# Side-chain preferences of a minibinder against a Flavobacterium GIN domain protein

A phenylalanine stands out from a target strand that pairs with the binder's own strands, with a methionine and a pair of lysines next in sequence. The target is the putative auto-transporter adhesin head GIN domain-containing protein of Flavobacterium laiguense, possibly a single domain of it.

Target sequence: MIFGQNKERINGSKIVIENPKGIGEFTALEIEDNLTVFMKKGAKNQIKIEADDNLQKGITPKVENGVLVISCKYRKLINIKSKNITVK

Starting minibinder, 93 residues: QNVFFSASSGVVVELDLPDSQFELMARLVIEAVREFSKELRRKVGSKATTIGITLGDELSIILIDKNGKEVEVKIDKDEFKKVFSNRIRFYAQ

Backbone model:
């Protein structure tokens, strides 16, 4: 939570969670800075966001006009744990 | 499945896609970046089962098949935006 700081800046909580969500079909992908995206074969269209829990609300996946848009409203992420996550 | 790499961004998003959706995305990604990789021009990586995309100081794309064979492509972010804006779009901060 940021008090008195630039609103594009956030301290990570260091508590990393996964937040699975179903998504619709898409034919294009739009990704912002500060994101790593993995696509893999699975049973259903699903997105999981692995990030410090207080960052989750700022990461908004949606499908617009066939484009999956994954955006992050924070321009500077500091003191975050998810930056060091190794996918296993 | 254990995949080890160091992400340069602060957030990891995993997309689980049915085969047809995955194959469409893989084809679009490969076509967008194949001019930057001899392996992709020769269809090495076309059997990928995992595609990783990291947007940092440059665009990094990795394609991994079920046997763990990798193709990695790194593209200057400004060059990528000029060439690929219709299919895969990336924003600089």
């Amino acid at each position: 939570m940021i008090f008195g700081q630039n609103k594009e800046r956030i301290n990570g909580s260091k508590i990393v969670i996964e937040n699975p969500k179903g998504i619709g079909e898409f034919t294009a992908l739009e990704i912002e800075d500060n994101l790593t995206v993995f696509m893999k074969k699975g049973a259903k269209n699903q997105i999981k966001i692995e990030a410090d829990d207080n960052l989750q609300k700022g990461i908004t996946p949606k499908v617009e006009n066939g484009v999956l848009v994954i955006s992050c409203k924070y321009r500077k992420l500091i003191n975050i744990k998810s930056k060091n996550i190794t996918v296993k | 499945q254990n995949v080890f790499f160091s992400a340069s961004s602060g957030v990891v998003v995993e997309l689980d896609l049915p085969d047809s959706q995955f194959e469409l995305m893989a084809r679009l990604v490969i076509e967008a970046v194949r001019e930057f990789s001899k392996e992709l021009r020769r269809k090495v990586g076309s059997k990928a089962t995992t595609i990783g995309i990291t947007l940092g100081d440059e665009l990094s794309i990795i394609l991994i098949d079920k046997n763990g064979k990798e193709v990695e492509v790194k593209i200057d972010k400004d060059e990528f935006k000029k060439v690929f804006s219709n299919r895969i779009r990336f924003y600089a901060q």

All structures and binding effects described here are inferred by computation, not measured. Each variant carries substitutions in the binder and is compared with the baseline, the best design so far, which changes only where stated.

## 1. Val3Ile + Asp16Ser

The binder's Val3, in strand 1, and Asp16, in strand 2, form backbone hydrogen bonds with target Val87 and Gln46, respectively. The variant ranks better and becomes the baseline. Both bonds persist, so the contacts neither explain the gain nor assign it to one substitution.

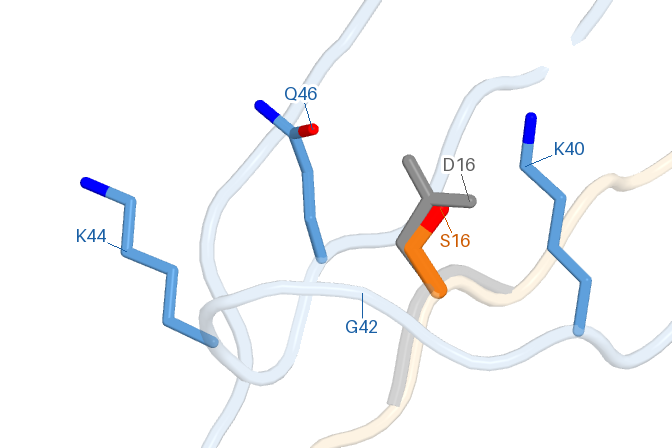
Asp16Ser near target Lys44 and Gln46, with the old side chain gray, the new one orange and target residues blue. Only one of the repeated predictions is pictured each time, with dashes for its possible hydrogen bonds; the text goes by what most predictions agree on, which may be fewer bonds.

## 2. Leu17Glu + Ala92Gly

In binder strand 2, Leu17 rests against target Phe26 and Met39, while loop residue Ala92 grazes target Asp33. This pair ranks far worse. The binder cannot be placed reliably, so its new contacts are unknown; putting a charge against nonpolar side chains is a plausible cause.

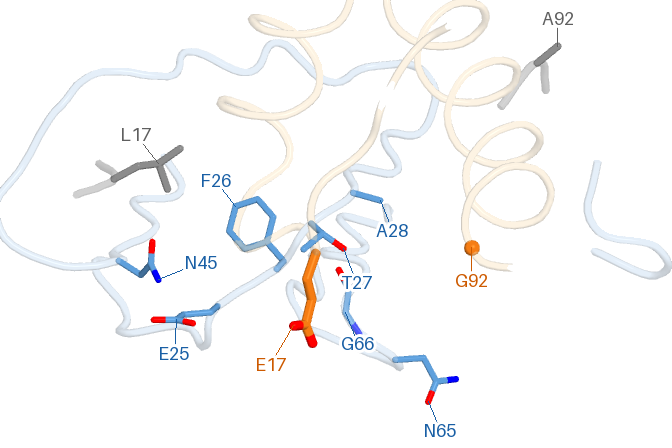
Leu17Glu + Ala92Gly laid onto the earlier pose, with target Phe26, Thr27 and Asn45.

## 3. Ile53Tyr

Binder Ile53, in strand 3, touches target Ile31 and pairs with the backbone of target Val37. The substitution is computed to be strongly unfavorable. Tyrosine keeps both interactions and adds side-chain contact with Val37, but its hydroxyl may be poorly accommodated in these nonpolar surroundings.

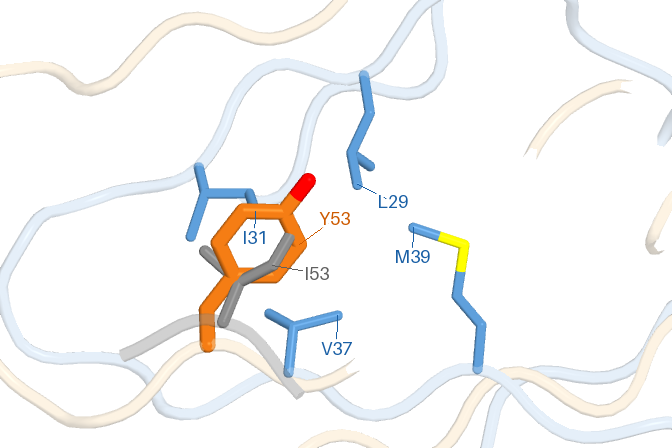
Ile53Tyr among target Leu29, Ile31, Val37 and Met39.

## 4. Phe4Ile + Ile53Phe

Binder Phe4, in strand 1, brushes target Ile85 and Thr86, and Ile53 lies against target Ile31. The ranking is essentially unchanged, and neither substitution is kept. The new Ile4 remains peripheral, while Phe53 meets target Ile31 and Met39. Unless the substitutions offset each other, tyrosine's hydroxyl seems more troublesome than its ring.

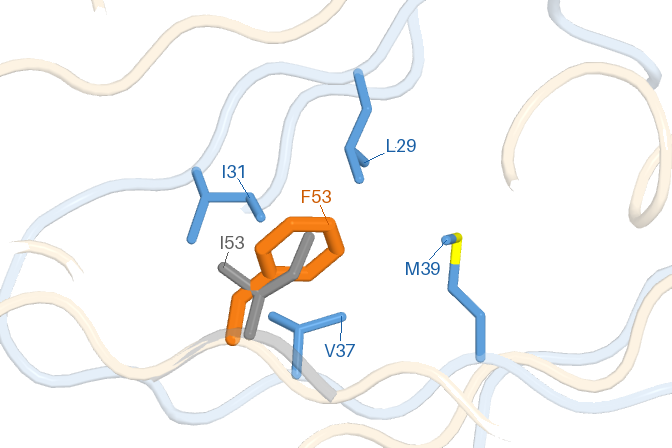
Ile53Phe with target Ile31, Val37 and Met39.

## 5. Leu15Gly + Leu24Ile

From binder strand 2, Leu15 nestles among target Val37, Met39, Ile47 and Leu68; Leu24, in helix 1, contacts target Thr27. The modelled interaction gets much weaker. Glycine preserves only the backbone pairing, and isoleucine scarcely reaches Thr27. An emptied hydrophobic pocket is the likelier cause, although the effects are not separated.

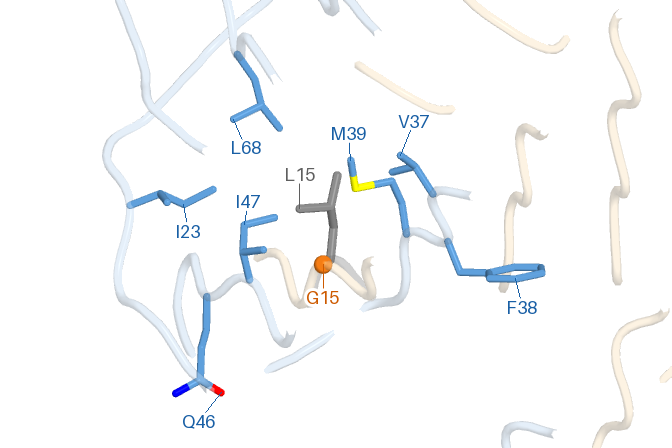
Leu15Gly amid target Val37, Met39, Ile47 and Leu68.

## 6. Asn2His

Near the binder's amino terminus, Asn2 leans on target Thr86. The calculation is indifferent to the substitution, and asparagine stays. Histidine also reaches target Lys88, a contact that apparently adds little.

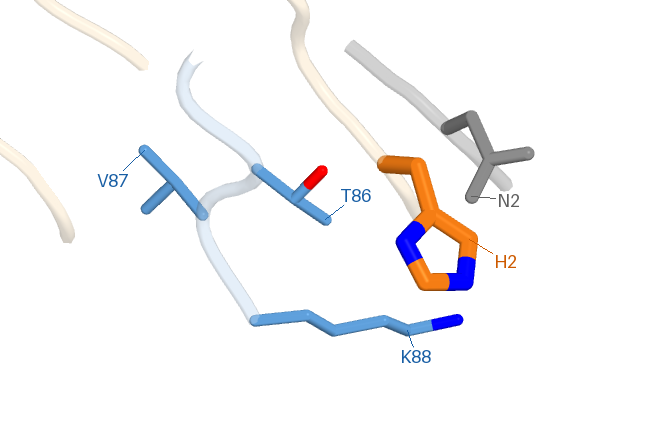
Asn2His beside target Thr86, Val87 and Lys88.

## 7. Glu14Trp + Leu17Tyr

Binder Glu14, in strand 2, forms salt bridges with target Lys40 and Lys48, while Leu17 meets target Phe26 and Met39. The variant underperforms badly in silico. Tryptophan gives up the bridges but reaches target Phe38 and Val87 and hydrogen-bonds to Glu50. Tyrosine retains leucine's partners. Binder helix 1 loses contacts, suggesting that added bulk displaces it, though neither substitution can be singled out.

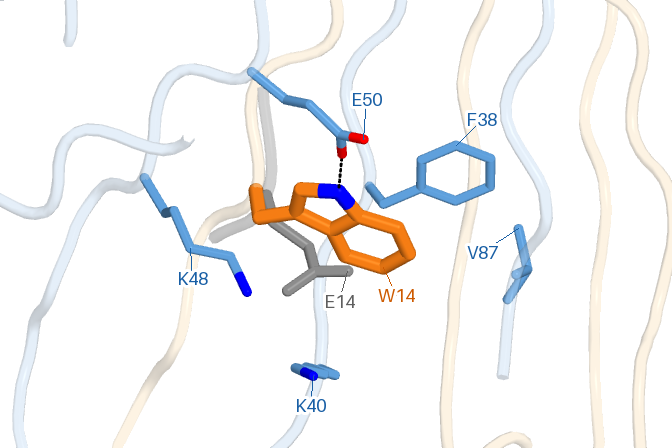
Glu14Trp with target Phe38, Lys40, Lys48, Glu50 and Val87.

## 8. Gln21Tyr

In binder helix 1, Gln21 lies against target Phe26 and hydrogen-bonds to its backbone. Tyrosine is strongly disfavored by the calculation. It still touches Phe26 but bonds to target Glu25 instead, and binder Leu24 leaves target Thr27. Glutamine's length and amide probably suit the original bond.

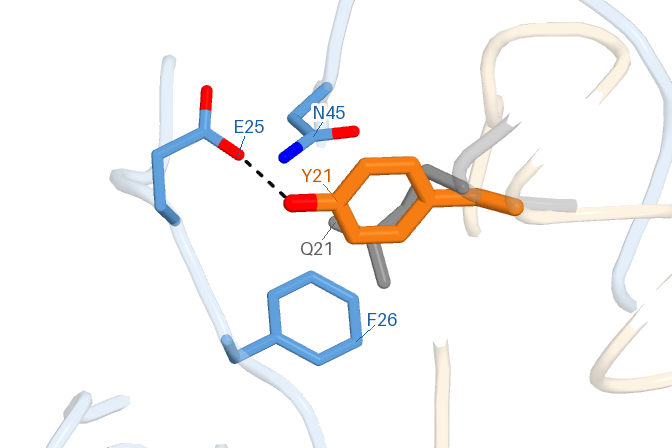
Gln21Tyr near target Glu25, Phe26 and Asn45.

## 9. Glu14Phe + Phe84Ser

Binder Glu14 pairs its charge with target Lys40 and Lys48, whereas loop residue Phe84 has no consistent partner on the target. The variant outperforms the baseline in silico, and both substitutions are carried forward. The new Phe14 lies against target Phe38, Lys48 and Ile85, while Ser84 makes no lasting contact. Covering this largely nonpolar patch may be worth more than the salt bridges.

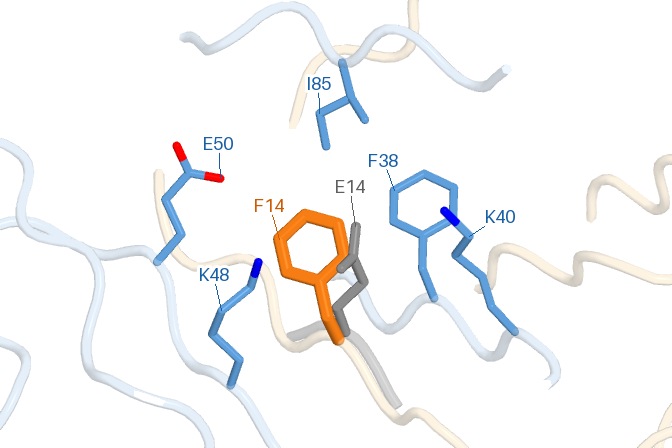
Glu14Phe with target Phe38, Lys48 and Ile85.

## 10. Phe22Thr + Leu55His

Binder Phe22, in helix 1, covers target Met39, Lys40 and Lys41. In binder strand 3, Leu55 touches target Asp33 and pairs with the target backbone at Asn34 and Leu35. The combination ranks far worse. No dependable binding geometry emerges, so lost hydrophobic packing at either position is only a possible explanation.

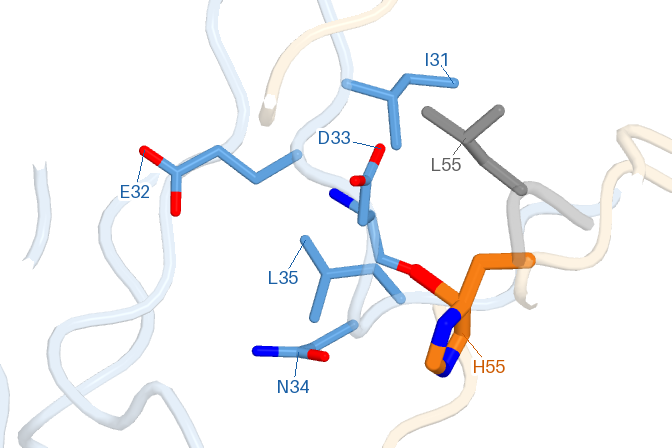
Leu55His with target Ile31, Asp33, Asn34 and Leu35.

## 11. Phe5Tyr + Ser9Thr

Binder Phe5, in strand 1, contacts target Phe38, and Ser9, in the following loop, hydrogen-bonds to the backbone of target Asn34. The modelled interaction gets weaker. Tyrosine keeps its predecessor's contacts, threonine shifts its bonding to target Thr36, and binder Asn86 loses target Asp33. These changes identify no clear cause.

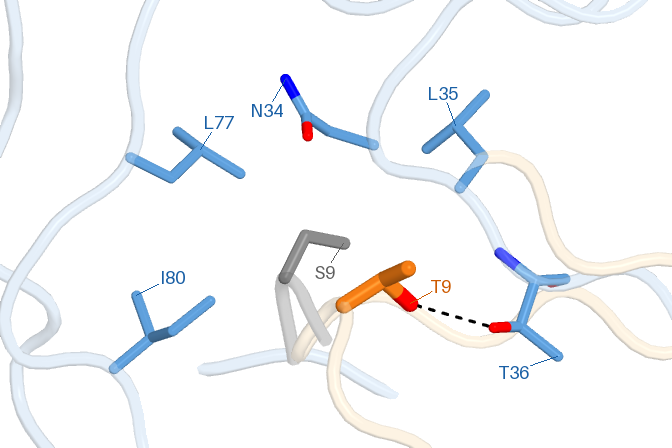
Ser9Thr beside target Asn34, Leu35 and Thr36.

## 12. Val12Leu + Leu17Phe

Along binder strand 2, Val12 touches target Thr36, Phe38 and Ile85, and Leu17 touches target Phe26 and Met39. The pair is computed to be highly unfavorable. The new Leu12 trades target Phe38 for side-chain contacts with Glu50 and Lys83. Phenylalanine keeps the old partners, but binder Gln21 loses its bond to target Asn45. Either larger side chain could be crowding a close fit.

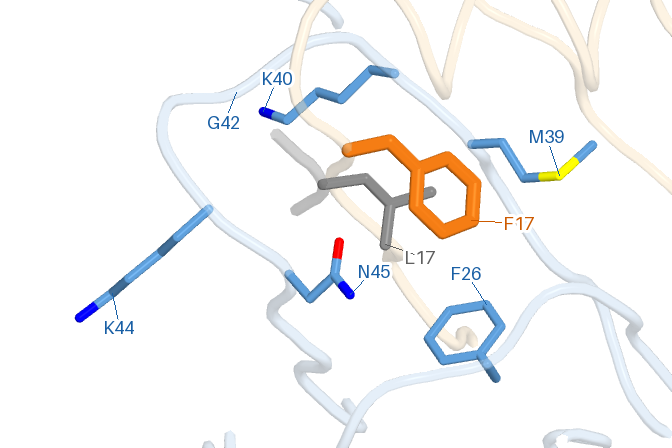
Leu17Phe near target Phe26, Met39 and Asn45.

## 13. Ser6Pro

Ser6, in binder strand 1, hydrogen-bonds to target Asn84. Proline is favored by the calculation and joins the baseline. It only skims target Thr36 and Ile80 to Ser82, yet binder Gln1, Asn2 and Ile3 gain interactions with target Val87, Thr86 and Phe38, respectively. Its restricted backbone may settle the strand into a more suitable alignment.

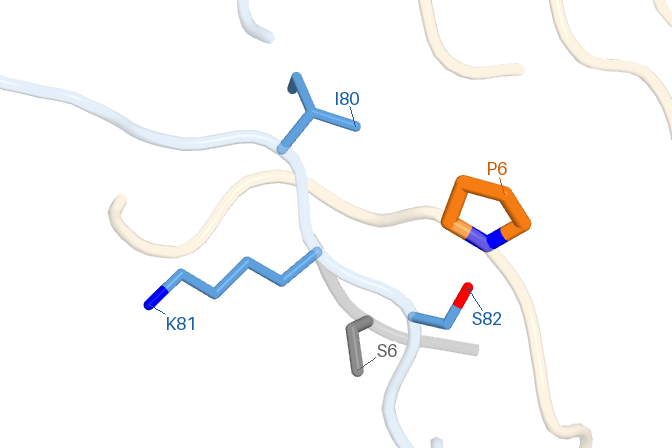
Ser6Pro near target Ile80, Lys81 and Ser82, with the old binder laid onto the new pose.

## 14. Phe14Glu + Gln21Asn

Binder Phe14 now spans target Phe38, Lys48, Glu50, Ile85 and Val87, while Gln21 bonds to target Asn45 and the backbone of target Phe26. The variant ranks far worse. Glutamate restores the lysine salt bridges but abandons the nonpolar patch, and the shorter asparagine reaches only Asn45. Both losses may contribute.

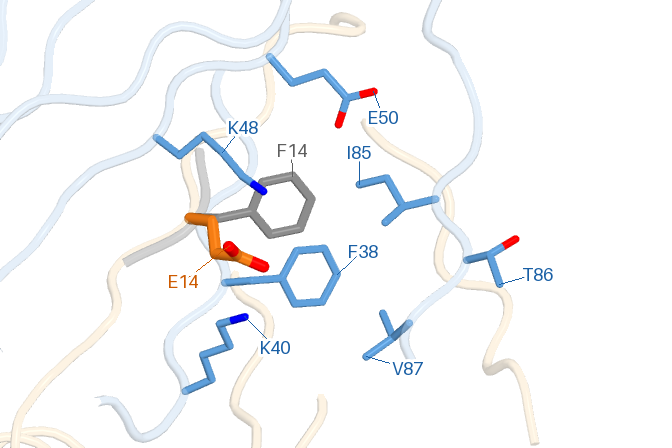
Phe14Glu with target Phe38, Lys40, Lys48 and Ile85.

## 15. Ile3Leu

Binder Ile3 sits against target Phe38 and Val87 and pairs with the backbone of target Ile85. Leucine underperforms in silico. Only the Phe38 contact survives, and binder Gln1 and Asn2 lose their hydrogen bonds. Isoleucine's beta branching, which favors extended backbones, probably helps hold this strand in place.

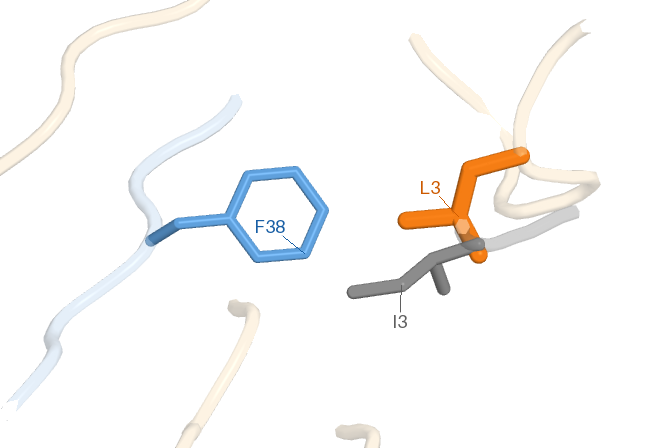
Ile3Leu beside target Phe38, with the old binder laid onto the new pose.

## 16. Phe14Glu

Binder Phe14, lying across the patch around target Phe38, is here replaced alone. The substitution is computed to be unfavorable. Glutamate bridges to target Lys48 but sits near the like charge of target Glu50. This supports a role for the ring itself, and suggests that Gln21Asn adds to the larger loss in variant 14.

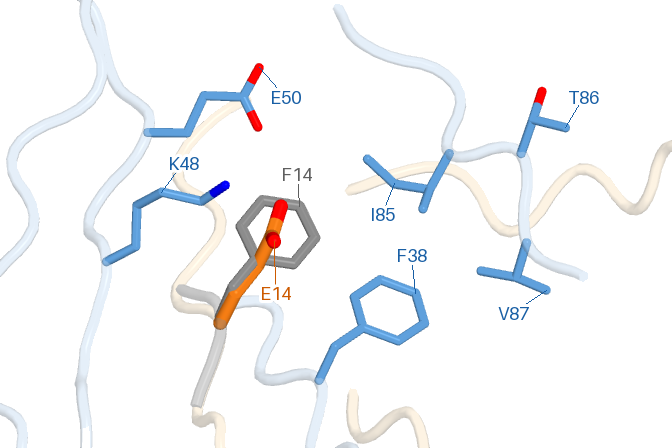
Phe14Glu with target Phe38, Lys48 and Glu50.

## 17. Lys77Asn

From a binder loop, Lys77 forms a salt bridge with target Asp33. The variant ranks worse. Asparagine, shorter and neutral, finds no stable partner on the target, so the lost charge pair is the likely reason.

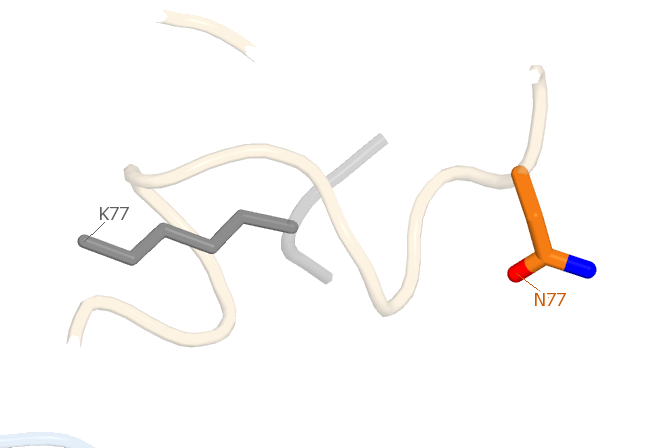
Lys77Asn, with the old binder laid onto the new pose and no target residue close enough to draw.

## 18. Ile3Asn + Phe14Tyr

Binder Ile3 and Phe14 both contact target Phe38 and Val87. Their joint replacement is disfavored by the calculation. Asparagine merely grazes target Asn84 and Ile85, while tyrosine bonds to target Glu50 but loses Ile85 and Val87. Added polarity at either position may loosen this hydrophobic cluster.

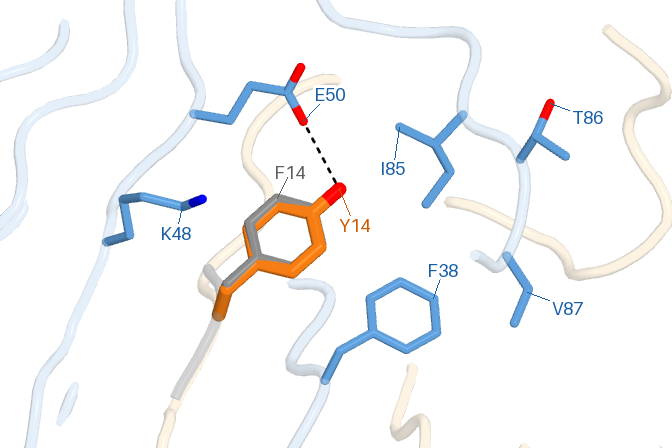
Phe14Tyr with target Phe38, Glu50, Ile85 and Val87.

## The resulting design and the target's preferences

The best design is variant 13, which carries Val3Ile + Ser6Pro + Glu14Phe + Asp16Ser + Phe84Ser. It ranks far better than the start, and its interface is predicted with confidence.

Final sequence: QNIFFPASSGVVVFLSLPDSQFELMARLVIEAVREFSKELRRKVGSKATTIGITLGDELSIILIDKNGKEVEVKIDKDEFKKVSSNRIRFYAQ

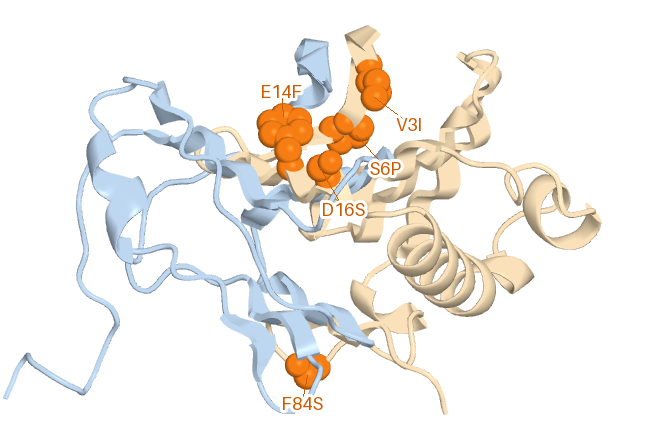
The final complex, with the target pale blue, the binder pale orange and side chains that differ from the start as orange spheres.

The predictions favor a binder that pairs its strands with the target's and fills the adjoining surfaces with closely fitting nonpolar side chains. Around target Phe38, they prefer binder Phe14 to glutamate and beta-branched Ile3 to leucine, with Pro6 apparently aligning strand 1. Around target Met39, they support keeping binder Leu15, Leu17 and Phe22, although these, like Leu55, are only tested in paired substitutions. Binder position 53 suits isoleucine and seems to tolerate phenylalanine, but not tyrosine.

Among polar contacts, the predictions favor binder Gln21 reaching the backbone of target Phe26, and binder Lys77 opposite target Asp33. They argue against replacing either, and, less certainly, against glycine at binder position 15, charge or aromatic bulk at 17, and a polar residue at 3. New contacts alone do not ensure stronger predicted binding, particularly when neighboring residues lose theirs.